Scientist: The target is a ChlI/MoxR AAA lid domain-containing protein: MQRVYEGINESVCTKIEIDDINRARDVVNDIHMEEKILDYIITIIQATRNPDEHKLDMSHLISFGASPRASIWLGKAAKAHAFLNSRGYVTPQDVKYLAPDVLRHRIILSYEAEAEGITTDDVIDNVLERIEVP

The starting nanobody, numbered sequentially like the target, is: EVQLVESGGGLVQPGRSLTLSCAASGFTFSKYAMGWYRQAPGKQRELVAAINNEGTKYIDSVRGRFTISRDNAKNSIYLQMNSLRPEDTALYYCARLIGSGIKGLSVSYWGQGTQVTVSS

Every structure and binding outcome here is a computed prediction, not a measurement.

Rank S106P+Y109K against the starting design, our template: which binds more strongly?

Colleague: The template is predicted to. In its CDR3 loop, Ser106 rests against target Leu61, and Tyr109 against target Glu129 and Arg130. The mutant has no reliable pose. Proline may constrain the loop and lysine lacks tyrosine's flat ring, but their effects can't be separated.

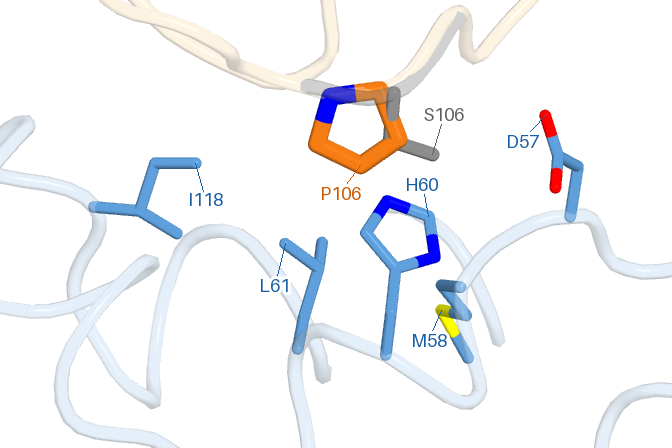
S106P is overlaid on the template's pose near target Asp57, His60 and Leu61, with the old side chain gray, the new one orange and target residues blue. The close-ups each come from a single predicted structure, whose polar contacts are dashed; only those that persist from model to model count as bonds in the text.

Scientist: Does G101L+K103Y+S106M disrupt association with the target?

Colleague: Yes, severely, in the prediction. Binder Gly101 grazes target Glu116, binder Lys103 lies against that glutamate, and binder Ser106 meets target Leu61. No convincing complex emerges for the mutant, perhaps because of added bulk or the loss of positive charge beside an acid.

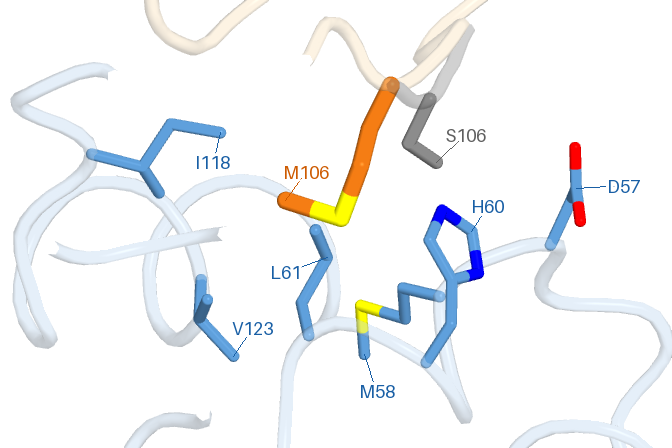
S106M is overlaid on the template's pose near target Met58, His60, Leu61 and Ile118.

Scientist: In your opinion, does S108D push affinity up or down?

Colleague: Down, as modelled. The template's Ser108 hydrogen-bonds through its backbone to target Arg130, while the mutant's placement is uncertain. Aspartate could pair with arginine, but that target helix also carries several acids, which may repel it.

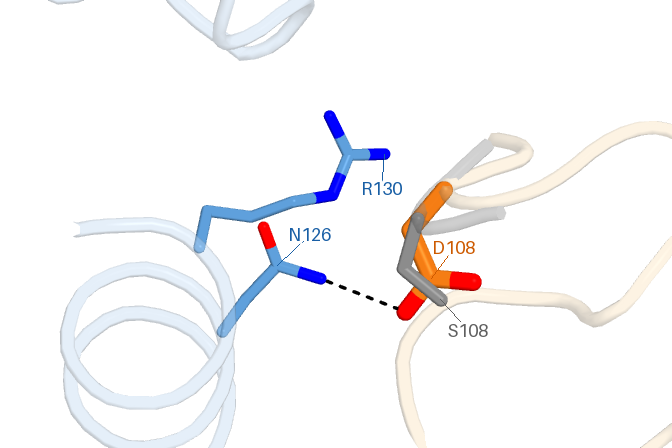
S108D is shown with target Asn126 and Arg130.

Scientist: Would the G99D mutant be a stronger or weaker candidate?

Colleague: Weaker, by prediction. Binder Gly99 just brushes target Asp122, and the mutant lacks a dependable pose. Two acids may repel here, or the loop may need glycine's small size and flexibility.

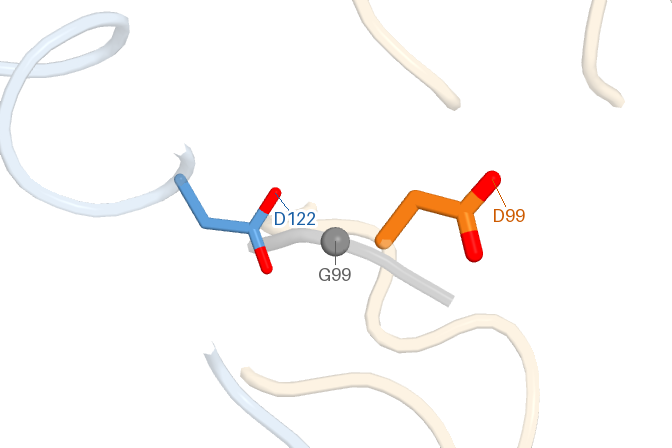
G99D is shown with target Asp122.

Scientist: With I98Y+L105M, does the binder become less sticky?

Colleague: No, it is predicted to be stickier, and becomes the template. Binder Ile98 lies against target Ile118 and Asp122. Tyrosine there contacts target Met58, Leu61, Ile118 and Asn126, hydrogen-bonds to the backbone of target Asp57, and bonds to Asn126 through its own backbone. A ring tipped with a hydroxyl suits this greasy patch with polar edges.

Binder Arg96 and Ser108 also gain hydrogen bonds to target Asn126, although binder Tyr109 loses its packing against target Glu129. Binder residue 105 only skims target Glu116 before and after, so the contacts point toward Tyr98, but this pair doesn't isolate it.

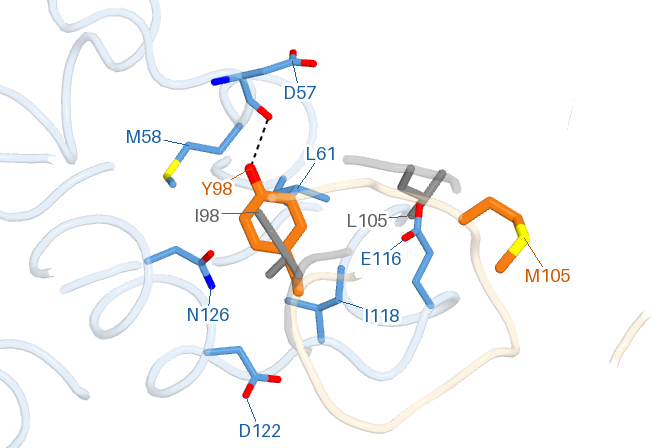
I98Y+L105M is shown with target Asp57, Met58, Leu61, Glu116, Ile118 and Asn126.

Scientist: Could K103R weaken the interaction?

Colleague: Unlikely; predicted binding stays similar. Both side chains are long and positive, and both lean on target Glu116. The template keeps lysine.

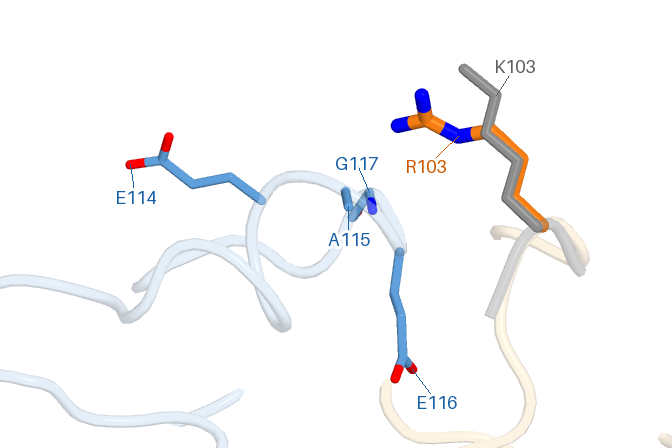
K103R is shown with target Glu114, Ala115, Glu116 and Gly117.

Scientist: Which binds more strongly, A33L or the template?

Colleague: The template, by a wide predicted margin. Ala33, in the binder's CDR1, has no stable target contact, and the mutant can't be placed reliably. Contacts don't explain this; leucine might disturb the nanobody's own loop packing.

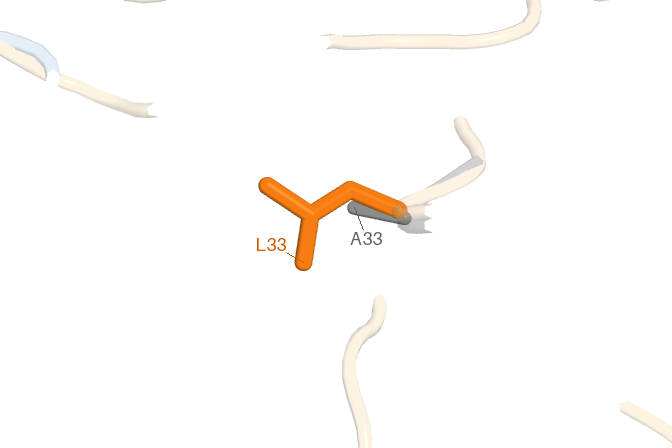
A33L is overlaid on the template's pose, with no target residue close enough to draw.

Scientist: Does Y98L+G99Y+S106Y disrupt association?

Colleague: Yes, modelled binding falls sharply, with no trustworthy pose. Leucine can't make binder Tyr98's side-chain bond to target Asp57, and tyrosine at 99 may crowd target Asp122. In this template, Ser106 hydrogen-bonds to target His60 and Glu116, an arrangement a large ring may not fit. Any of these could contribute.

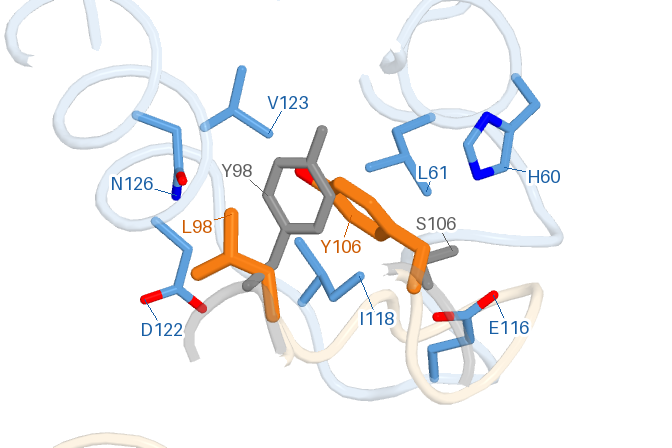
Y98L+S106Y is overlaid on the template's pose near target His60, Leu61, Glu116 and Asn126.

Scientist: Does Y98E+S106D move affinity up or down?

Colleague: Far down, in the prediction, and the pose is unresolved. Acids replace the binder ring lying on target Met58, Leu61 and Ile118 and the serine bonded to target His60 and Glu116. Burying charge and repelling Glu116 are both plausible costs.

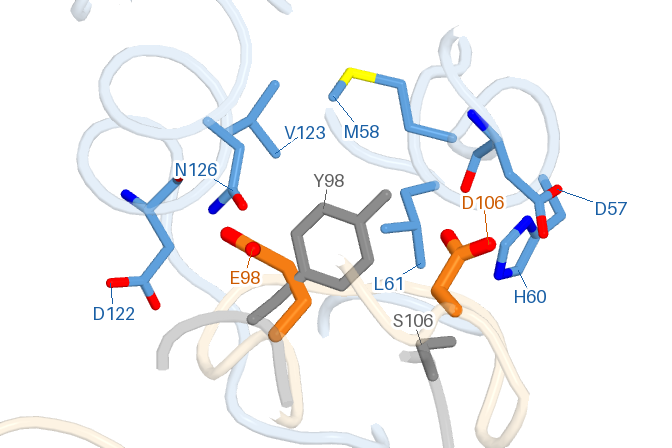
Y98E+S106D is overlaid on the template's pose near target Asp57, Met58, His60 and Leu61.

Scientist: Would G99Y+K103Y make a stronger or weaker binder?

Colleague: A much weaker one is expected. The template has Gly99 close to target Asp122 and Lys103 against target Glu116; the mutant's contacts are uncertain. Two rings may be hard to accommodate, and a positive charge leaves an acidic neighborhood.

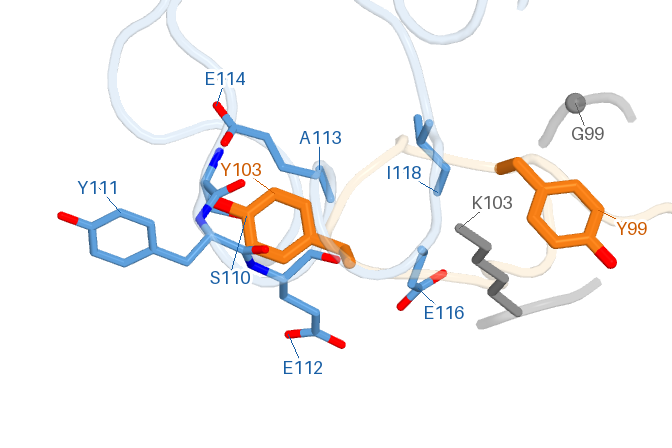
G99Y+K103Y is overlaid on the template's pose near target Glu112, Glu114, Glu116 and Ile118.

Scientist: Is the R96S mutant less sticky toward the target?

Colleague: Yes, far less, as computed. Binder Arg96 forms a salt bridge with target Glu129 and a hydrogen bond to target Asn126. Short, neutral serine probably can't replace those links, and no clear binding mode remains.

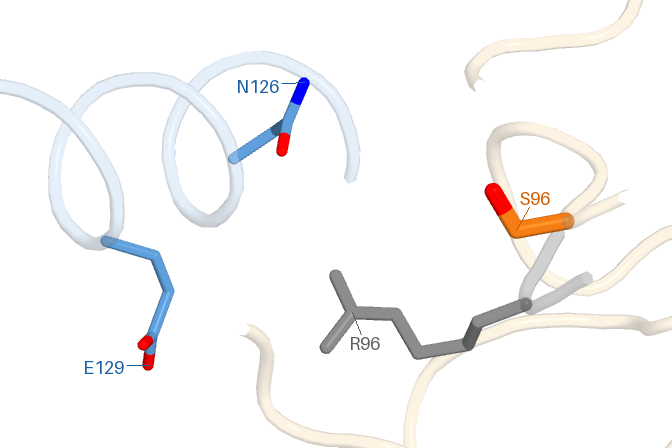
R96S is shown with target Asn126 and Glu129.

Scientist: Could Y98A weaken the interaction?

Colleague: Yes, it is predicted to. Alanine keeps the backbone bond to target Asn126 but loses the bond to target Asp57 and the ring's packing against target Met58, Leu61, Ile118 and Asn126. Binder Lys103 also loses its packing against target Glu116. This single mutation supports a role for the tyrosine side chain itself.

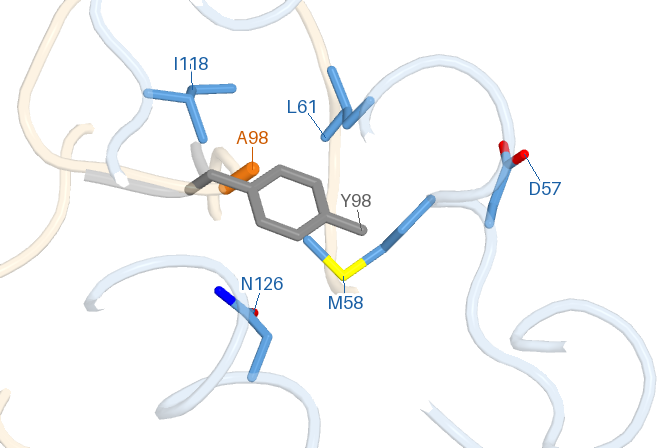
Y98A is shown with target Asp57, Met58, Leu61, Ile118 and Asn126.

Scientist: How does L97S+K103R+S108A rank against the template?

Colleague: The mutant is predicted to bind more strongly, so all three mutations enter the template. Binder residue 97 has no persistent target contact either way. Residue 103 goes from lying against target Glu116 to grazing target Ala115, and residue 108 trades hydrogen bonds with target Asn126 and Arg130 for faint contact.

Elsewhere, the binder's framework Val2 gains packing against target Glu129, and binder Tyr109 gains a hydrogen bond to it. The loop may settle differently, but the mutated residues' own contacts don't explain the gain, and none earns individual credit.

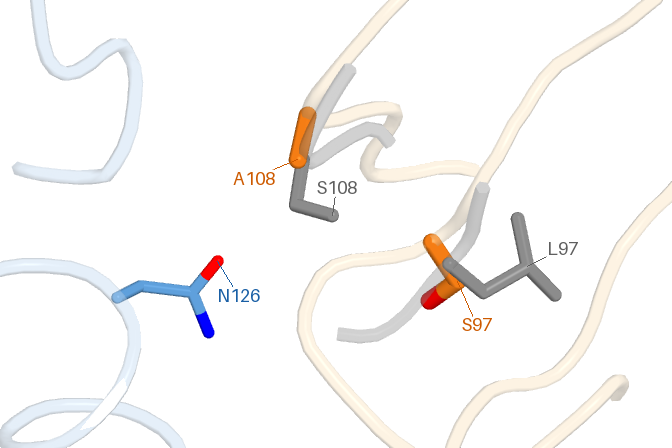
L97S+S108A is shown with target Asn126.

Scientist: Does G101S disrupt association?

Colleague: No, modelled association improves, and this becomes the template. Where binder Gly101 hardly reaches target Glu116, serine hydrogen-bonds to that residue's backbone and nestles against target Gly117. Binder Arg103 also settles against Glu116. A small hydroxyl side chain seems well suited to backbone exposed at a helix's end.

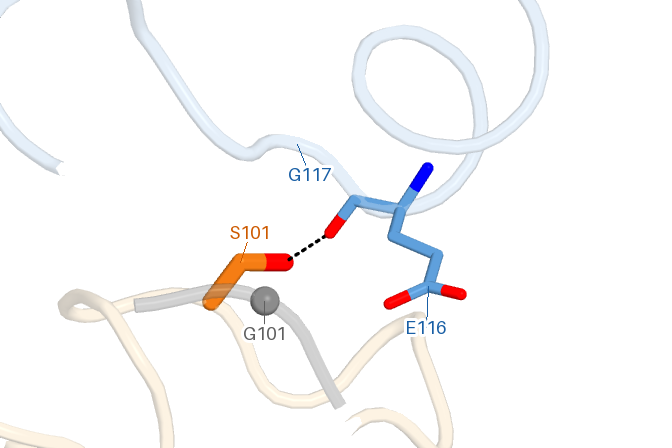
G101S is shown with target Glu116 and Gly117.

Scientist: Which way does Y32N+Y98H+G104E push affinity?

Colleague: Steeply down, by prediction, with no credible pose. Binder Tyr32 lightly touches target Asp125, Asn126 and Glu129, and binder Gly104 skims target Glu116. Histidine may not match binder Tyr98's reach to target Asp57, glutamate may repel Glu116, and asparagine removes a CDR1 ring. Their shares are unknown.

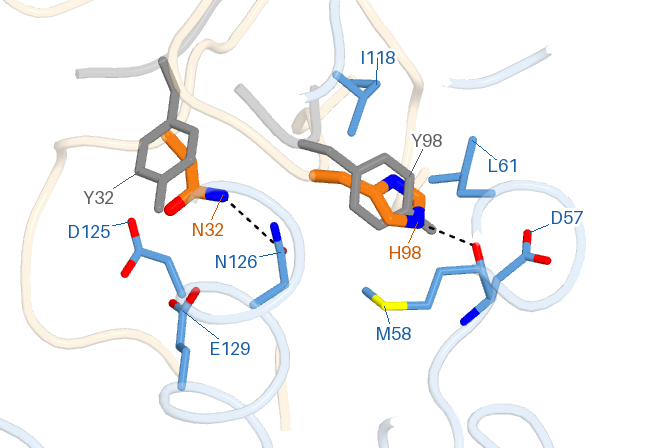
Y32N+Y98H is shown with target Asp57, Met58, Leu61, Asp125, Asn126 and Glu129.

Scientist: Which design is best overall?

Colleague: The one carrying L97S+I98Y+G101S+K103R+L105M+S108A, with a confidently modelled interface and far better predicted binding than the start: EVQLVESGGGLVQPGRSLTLSCAASGFTFSKYAMGWYRQAPGKQRELVAAINNEGTKYIDSVRGRFTISRDNAKNSIYLQMNSLRPEDTALYYCARSYGSSIRGMSVAYWGQGTQVTVSS

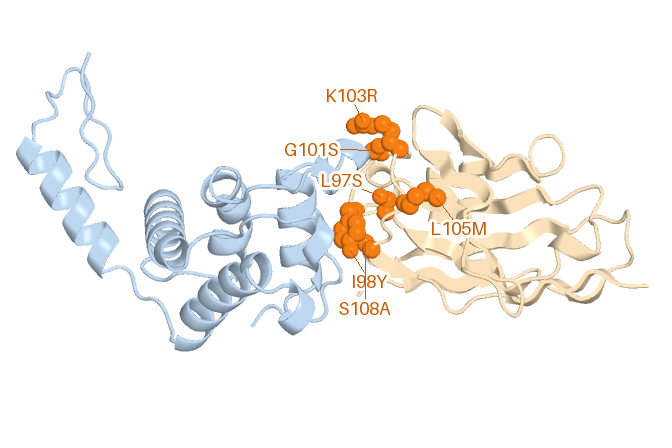
The final complex shows the target in pale blue and the binder in pale orange, with side chains that differ from the start as orange spheres.

Scientist: What does this target want from a binder?

Colleague: The predictions favor an interface carried mainly by CDR3. Single mutations support tyrosine at 98, covering target Met58, Leu61 and Ile118 while bonding to Asp57; arginine at 96, reaching target Asn126 and Glu129; and serine at 101, meeting the backbone of target Glu116.

The modelled contacts also suggest a small hydrogen-bonding residue at 106 for target His60 and Glu116, lysine or arginine at 103, and tyrosine at 109 for target Glu129 and Arg130. Outside CDR3, binder Lys31 forms a salt bridge with target Asp125, and binder Val2 touches target Glu129.

The predictions disfavor aspartate at binder positions 99 and 108, leucine at 33, and trimming Arg96 or Tyr98. Acids at 98, 104 or 106 and bulky residues at 99, 101 or 106 also look best avoided, though that evidence comes only from combined mutations.